Designing a nanobody against a Bacteroidota mRNA interferase

Target, an mRNA interferase from Bacteroidota (possibly one domain of it): MVTKPFEIYLANLNQKKGHEVGKTRPVVVVHSQLIEGLLTTSMICPITTQLSSATLLRVHIPFQDAATTGLSGPSDVIVDQIRSIDNQRLIKKLGELPSAQAEQLQKNLQTILAV
Starting nanobody: EVQLVESGGGLVQPGGSLRLSCTASGMFPSNNRMGWYRQAPGNQRELAATITTGGYTNYADSVKGRFTISRDKNTVYLQMNSLKPEDTAVYYCHLSFLDRDGFYHEYWGQGTQVTVSS

Modelled complex:
């Protein structure tokens, strides 16, 4: 499996192996395309429906982008919960982050990571 | 419990039309996505069309311009025009949503057969 930057997947983030219904949540891939196919893991940020006004730690995904993102309601990317997960935890692709939100996510990540 | 009740499938000649409907019942969030996926024998289930409660639609390239998805609250309709033999499949109603904790849920109908044949 090869993931690309800013793709949105359903992922199983619990410690158990598998595909159990009700245990998946959306995540956005944040690693560089330069490392596509080199790793069996992906770097991701989770997506939540519990919205916040915290602009550095959150990137808002408005509902109007649902055709592109595959999401079913307004959502936030949780920028500071970036983590690496095994690709086997990625269940299916929902869509992609639109370019405006992808650009904002890159800026927020650079700031938080001091690069 | 969430239930999906589908109707409207059948046999139709090439060039004909069918209208599918599906009603979702049970407890689920007001923001959700409903639509139709289809599966021909020997193939994987694939998207045909989806629509959100906000009215945002998504179509497979193979059906654009021929199929129209619409929705009235928890009932979704698929108007299928200019039907081709390649449209022959079982069409499954689909409901998906994120719950308030952010977890994904999806439900499938039992499927309705659409057959396009002379």

mRNA interferases are typically toxins that cut messenger RNA. The site on this one combines basic residues (K23, R25, K92), the threonines T24, T48 and T49, and a surface running from F63 through A66 and A67 to the loop G70–P74. Residues are numbered sequentially along each chain.

In the starting design, CDR3 supplied most of the contacts. L98 packed on P26 and T49, F103 on K23 and R25, and Y104 on L10, while E106 formed a salt bridge with K92. In CDR1, R33 hydrogen-bonded to the backbone of A66 and L71; in CDR2, T52 and Y56 lay against F63. All structures and binding effects described here were calculated; none was measured. Each design changed the parent sequence, meaning the best design so far.

1. D99E/D101N, two CDR3 mutations, appeared to impair binding to the target severely, by prediction, so the parent sequence was kept. The backbones of D99 and D101 had hydrogen-bonded to T49 and R25, and neither new residue could be placed with confidence. E99 kept the negative charge on a longer side chain, while N101 gave its charge up. Since the original bonds ran through the backbone, the contacts do not explain the size of the loss.

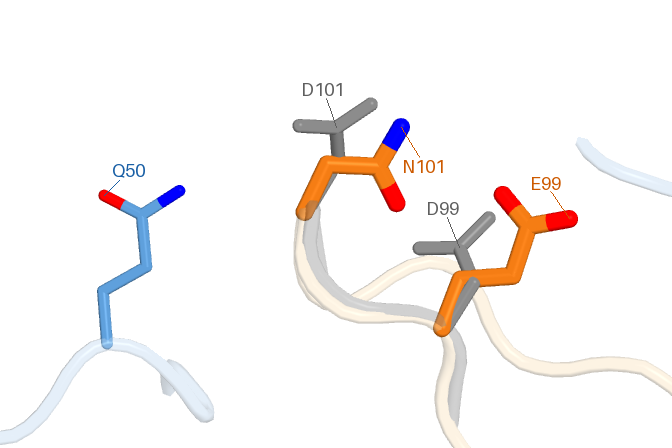
Close-up of D99E/D101N laid onto the earlier design's pose, with the old side chains gray, the new ones orange and target residue Q50 blue. Dashes in these pictures mark polar contacts in a single prediction; the text counts only contacts that most of the models share.

2. The F103M/Y104L variant showed much reduced predicted binding to the target, and the parent sequence stood. F103 had packed on K23 and R25. Y104 had packed on L10, hydrogen-bonded to K92 and paired backbone to backbone with T24. The model gave no reliable placement for the replacements. Both mutations removed an aromatic ring, and leucine also lacks the hydroxyl of tyrosine, which probably suits this mixed greasy and basic patch less well.

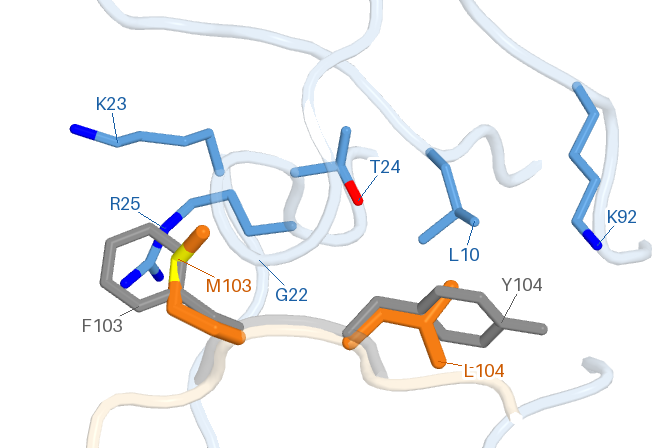
Close-up of F103M/Y104L laid onto the earlier design's pose, with target residues L10, G22, K23, T24, R25 and K92.

3. D101R/G102I, compared with the parent sequence, was predicted to reduce affinity for the target greatly, and was not carried forward. The backbone of D101 had bonded to R25, and G102 had sat lightly against T24, R25, P26 and T49. No trustworthy pose emerged for the pair. A likely reason is that R101 put a positive charge near the target's own R25 while I102 added bulk where glycine had no side chain.

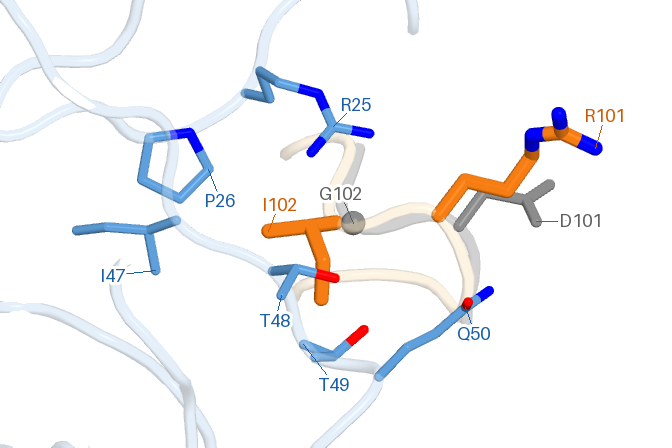
Close-up of D101R/G102I laid onto the earlier design's pose, with target residues R25, P26, I47, T48, T49 and Q50.

4. With S96A/Y104N, the parent sequence was predicted to be by far the better binder of the target, and it remained in place. S96 had only brushed S72, so A96 had little to lose there. Y104 was the more engaged residue, with its packing on L10 and its bonds to T24 and K92. The variant's contacts could not be modelled confidently. Asparagine is small and polar, and probably a poor substitute for an aromatic ring against L10.

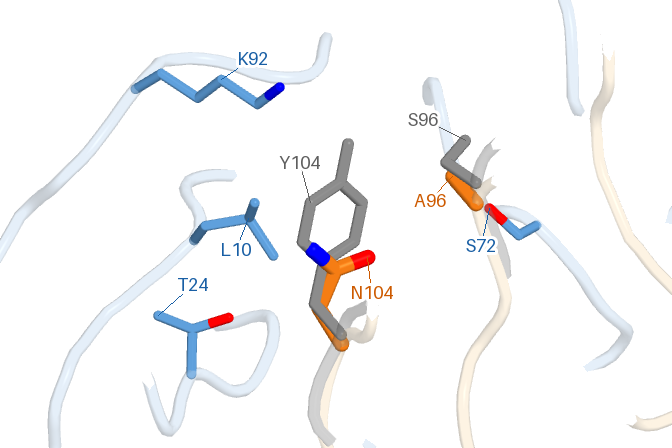
Close-up of S96A/Y104N, with target residues L10, T24, S72 and K92.

5. R33I/D101W, in CDR1 and CDR3, gave reason to expect binding to the target neither stronger nor weaker, so the parent sequence was retained. R33 lost its hydrogen bonds to the backbone of A66 and L71, and I33 packed on S72 instead. W101 kept the backbone bond to R25. N58 gained packing on A67 and G102 a backbone bond to T49, while Y56 lost F63 and R100 lost its bond to Q50. These gains and losses may have roughly cancelled.

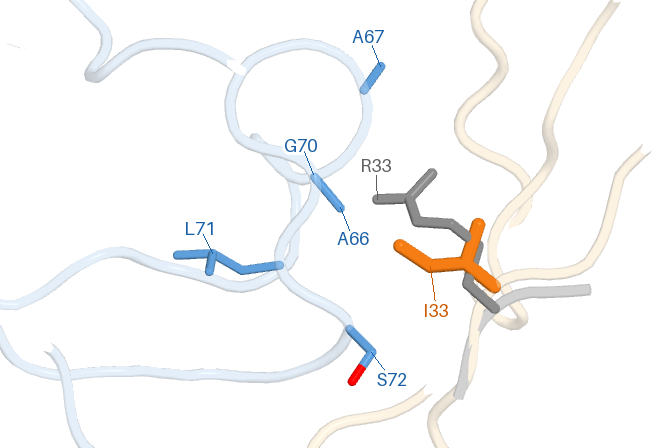
Close-up of R33I, with target residues A66, A67, G70, L71 and S72.

6. Curator note: with Y56T/G102S in place, the binder was predicted to bind the target better, and this pair became the new parent sequence. Y56 had packed on F63 and Q64; the smaller T56 packed on A66 and A67. G102 had made only light contact, whereas S102 hydrogen-bonded to T48 and T49, including the backbone of T49. R33 gained a bond to the backbone of G70, and D101 lost its bond to R25. A small hydroxyl beside two threonines plausibly helped, though the pair was not separated.

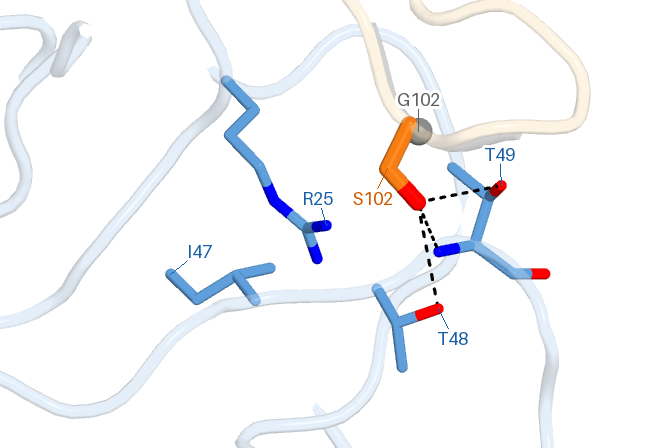
Close-up of G102S, with target residues R25, I47, T48 and T49.

7. T56R/N58R, both in CDR2, appeared to impair binding to the target badly, by prediction, and the parent sequence was unchanged. T56 had packed on A66 and A67, and N58 had lain lightly against A67. Neither arginine settled into a dependable position. The probable difficulty is size and charge, since two long, positively charged side chains replaced compact ones facing small, nonpolar alanines.

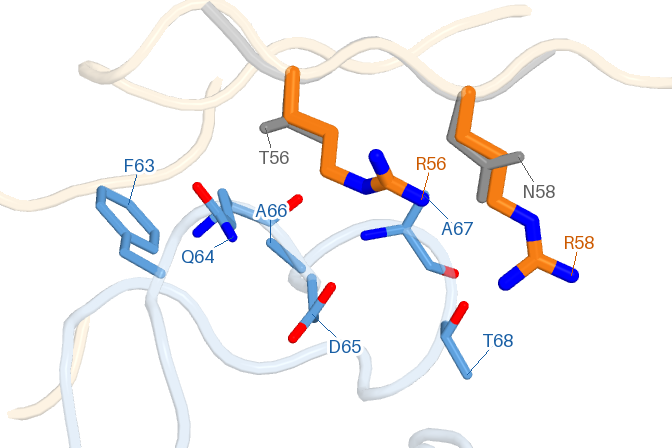
Close-up of T56R/N58R laid onto the earlier design's pose, with target residues F63, Q64, D65, A66, A67 and T68.

8. The S96H/F103I variant showed essentially unchanged predicted binding to the target, and was not adopted. H96 touched G70 and S72 only lightly, much as S96 had touched S72. F103 had packed on E20, K23 and R25; I103 kept the two basic residues but dropped E20. R33 gained packing on A66 and lost its bond to the backbone of G70. Isoleucine is still a sizeable nonpolar side chain, which may be why position 103 accepted it.

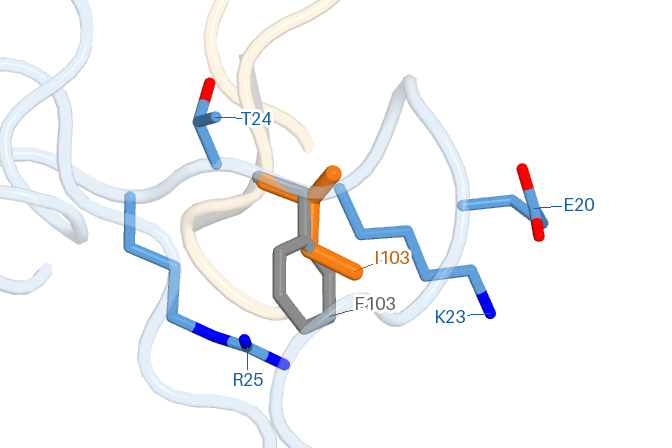
Close-up of F103I, with target residues E20, K23, T24 and R25.

9. D99Y/R100I, compared with the parent sequence, was predicted to reduce affinity for the target greatly, and it was set aside. The backbones of D99 and R100 had hydrogen-bonded to T49 and Q50, and neither contact could be confirmed in the variant. Both mutations removed a charge, and Y99 was also much bulkier than aspartate. That bulk may have disturbed the loop, but the contacts cannot say which mutation mattered.

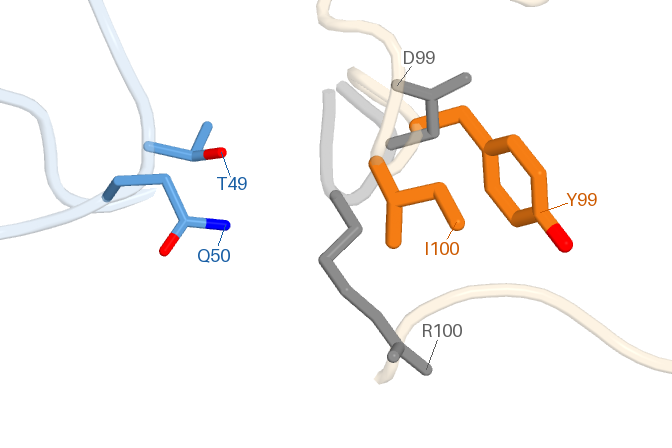
Close-up of D99Y/R100I laid onto the earlier design's pose, with target residues T49 and Q50.

10. With G54H/L98Y, the parent sequence was predicted to be the better binder of the target by a wide margin, and it was kept. G54 in CDR2 had sat loosely near F63. L98 in CDR3 had packed on P26 and T49, with a backbone bond to S72. The modelled complex was too uncertain to assign new contacts. Both replacements were larger and more polar, and Y98 may have been too big for the space leucine filled.

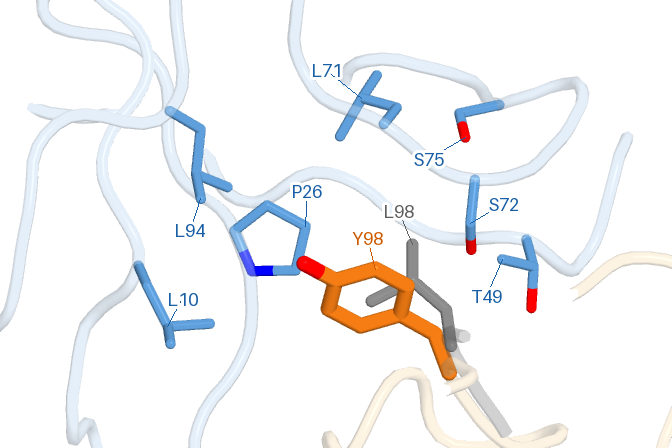
Close-up of L98Y, with target residues L10, P26, T49, L71, S72, S75 and L94.

11. N31D/R33E, both in CDR1, gave reason to expect much weaker binding to the target, and the parent sequence stayed. N31 had packed on F63 and P74. R33 had packed on G70 and hydrogen-bonded to the backbone of A66, G70 and L71. The variant yielded no clear interface. I33 had earlier managed without those bonds, so their loss alone is a weak explanation; the two added negative charges may have been the greater burden.

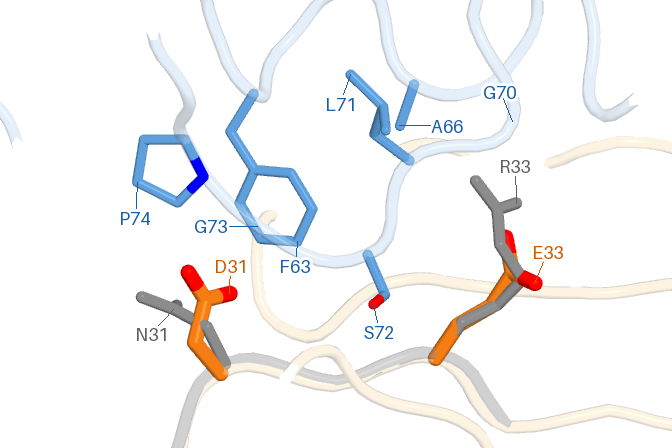
Close-up of N31D/R33E laid onto the earlier design's pose, with target residues F63, A66, G70, L71, S72, G73 and P74.

12. Curator note: with S102N/Y104L in place, the binder was predicted to bind the target far worse, and the mutations were dropped. S102 had hydrogen-bonded to T48 and T49, and Y104 had packed on L10 and paired with T24 through the backbone. Neither replacement could be positioned with assurance. N102 was polar but larger than serine, and L104 again lacked the aromatic ring; either change could account for the loss.

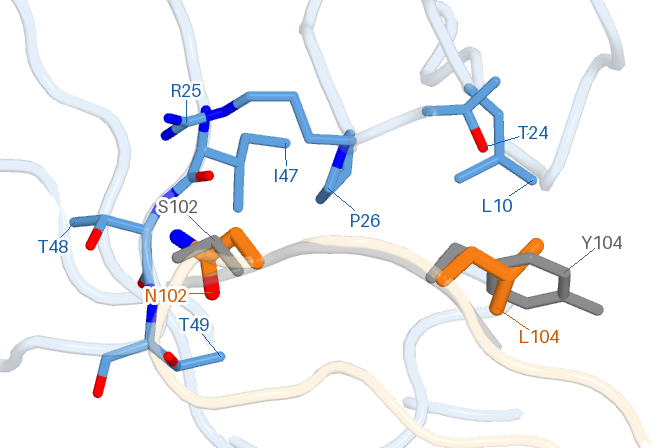
Close-up of S102N/Y104L laid onto the earlier design's pose, with target residues L10, T24, R25, P26, I47, T48 and T49.

13. F97S/S102T appeared to impair binding to the target severely, by prediction, leaving the parent sequence in place. F97 had made only slight contact with S72, while S102 had bonded to T48 and T49. The new contacts remained unresolved. T102 kept the hydroxyl but added a methyl group, which may have crowded the site. S97 gave up a large aromatic side chain, perhaps at a cost to the loop itself, so the blame cannot be assigned.

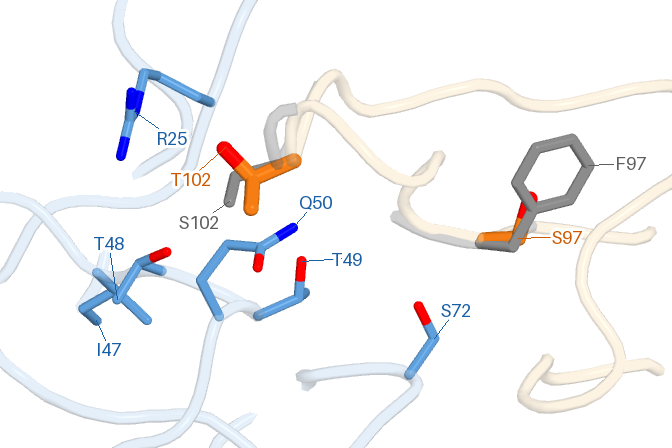
Close-up of F97S/S102T laid onto the earlier design's pose, with target residues R25, I47, T48, T49, Q50 and S72.

14. The T56Y/R100L variant showed roughly unchanged predicted binding to the target, so the parent sequence was retained. Y56, the starting residue, returned to F63 and Q64 and left A66 and A67. L100 kept the backbone bond to Q50, as expected of a contact that does not use the side chain. N31 lost its packing on F63, and F103 its packing on E20. The tyrosine probably exchanged one set of modest contacts for another.

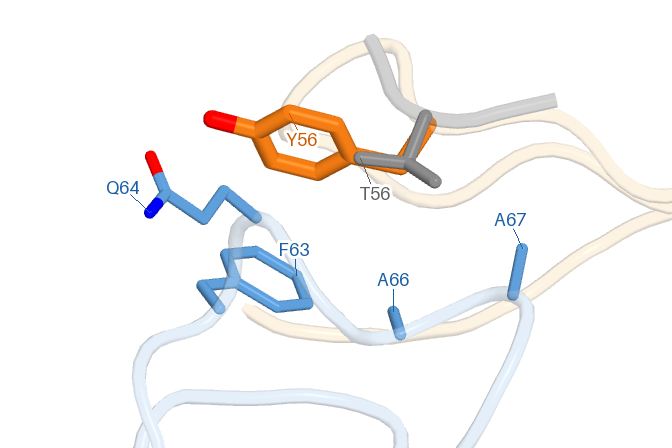
Close-up of T56Y, with target residues F63, Q64, A66 and A67.

15. D99V/Y104D, compared with the parent sequence, was predicted to reduce affinity for the target greatly, and it was not kept. D99 had contributed a backbone bond to T49, and Y104 its packing on L10 and backbone pairing with T24. No firm binding arrangement was found for the variant. D104 replaced an aromatic ring with a short, charged side chain, a probable mismatch for L10, although V99 may also have contributed.

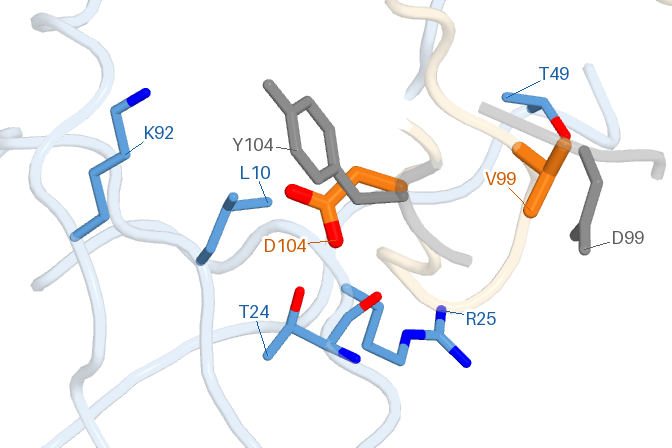
Close-up of D99V/Y104D laid onto the earlier design's pose, with target residues L10, T24, R25, T49 and K92.

16. With S96Q/F103Y, the parent sequence was predicted to be outperformed as a binder of the target, and the pair was carried forward. Q96 made light contact with G70 and S72, where S96 had touched S72 alone. Y103 kept the packing on K23 and R25 but lost E20, and R33 gained packing on A66. Tyrosine preserved the aromatic ring and added a hydroxyl, which may suit this basic patch, though Q96 could share the credit.

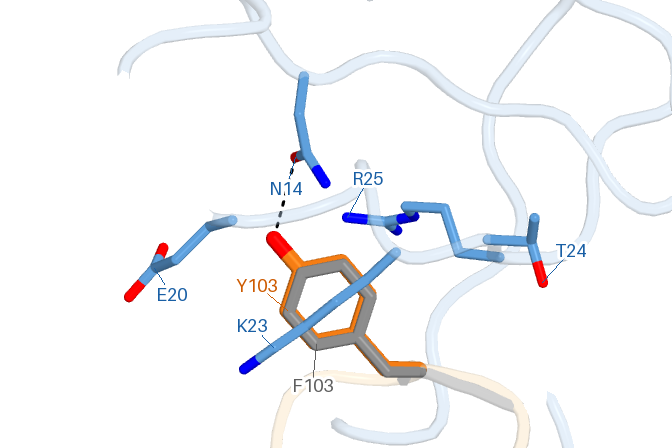
Close-up of F103Y, with target residues N14, E20, K23, T24 and R25.

17. T52Y/Q96H gave reason to expect much weaker binding to the target, and the parent sequence stood. Y52 actually gained contacts, packing on F63, A66 and S72 and bonding to the backbone of A66, where T52 had packed on F63 alone. H96 stayed in light contact with G70 and S72. But R33 lost its packing on A66 and its bond to that residue's backbone, and N31 lost P74. The larger Y52 probably displaced its neighbors.

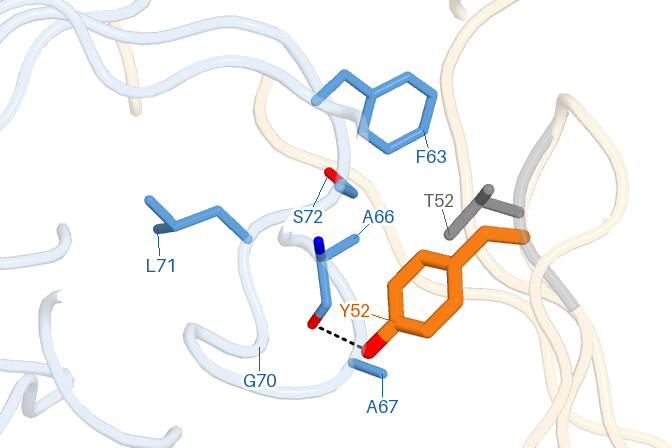
Close-up of T52Y, with target residues F63, A66, A67, G70, L71 and S72.

18. Curator note: with T53S/Q96D in place, the binder was predicted to bind the target better, and it replaced the parent sequence. S53 stayed lightly against F63, as T53 had, and D96 touched only S72. N58 gained packing on A67. Against that, N31 lost F63, N32 lost its backbone pairing with S72, and R33 lost its bond to the backbone of A66. On balance the listed contacts do not explain the improvement.

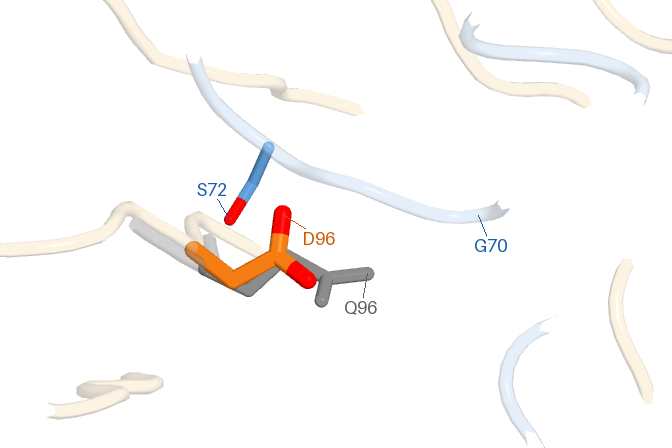
Close-up of Q96D, with target residues G70 and S72.

The best design therefore carried T53S, Y56T, S96D, G102S and F103Y relative to the start, and was predicted to bind far better than it.

Final nanobody: EVQLVESGGGLVQPGGSLRLSCTASGMFPSNNRMGWYRQAPGNQRELAATITSGGTTNYADSVKGRFTISRDKNTVYLQMNSLKPEDTAVYYCHLDFLDRDSYYHEYWGQGTQVTVSS

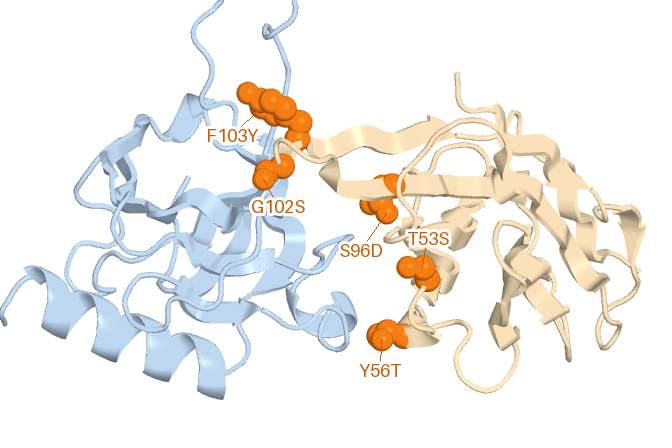
The whole final complex, with the target pale blue, the binder pale orange and the side chains that differ from the start shown as orange spheres.

What this target wants from a binder, as far as the predictions favor anything, is a CDR3 that fits closely along K23–P26 and T48–Q50. Position 104 calls for tyrosine, against L10 and T24: leucine, asparagine and aspartate all accompanied large predicted losses, though always with a second mutation. Position 103 favors a large nonpolar or aromatic side chain beside K23 and R25. Isoleucine was tolerated, and tyrosine came with a gain. Position 102 favors serine, small and able to hydrogen-bond to T48 and T49; isoleucine, asparagine and threonine all arrived in failing pairs.

L98 and D99 are best left alone, since every design that changed either was predicted to be far worse, though never by a single mutation. Position 100 looks freer, because leucine was accepted there and its contact runs through the backbone. At 101, tryptophan was tolerated, while arginine near R25 is a risk.

Around F63, A66, A67 and the G70–P74 loop, compact CDR2 side chains are the safer choice: threonine at 52, and threonine or tyrosine at 56. Paired arginines at 56 and 58 are best avoided. At 33, arginine can bond to the target's backbone and isoleucine was an acceptable substitute, but glutamate, tried alongside N31D, was not. Position 96 accepted several polar residues, and aspartate was in the best design, for reasons the contacts leave open.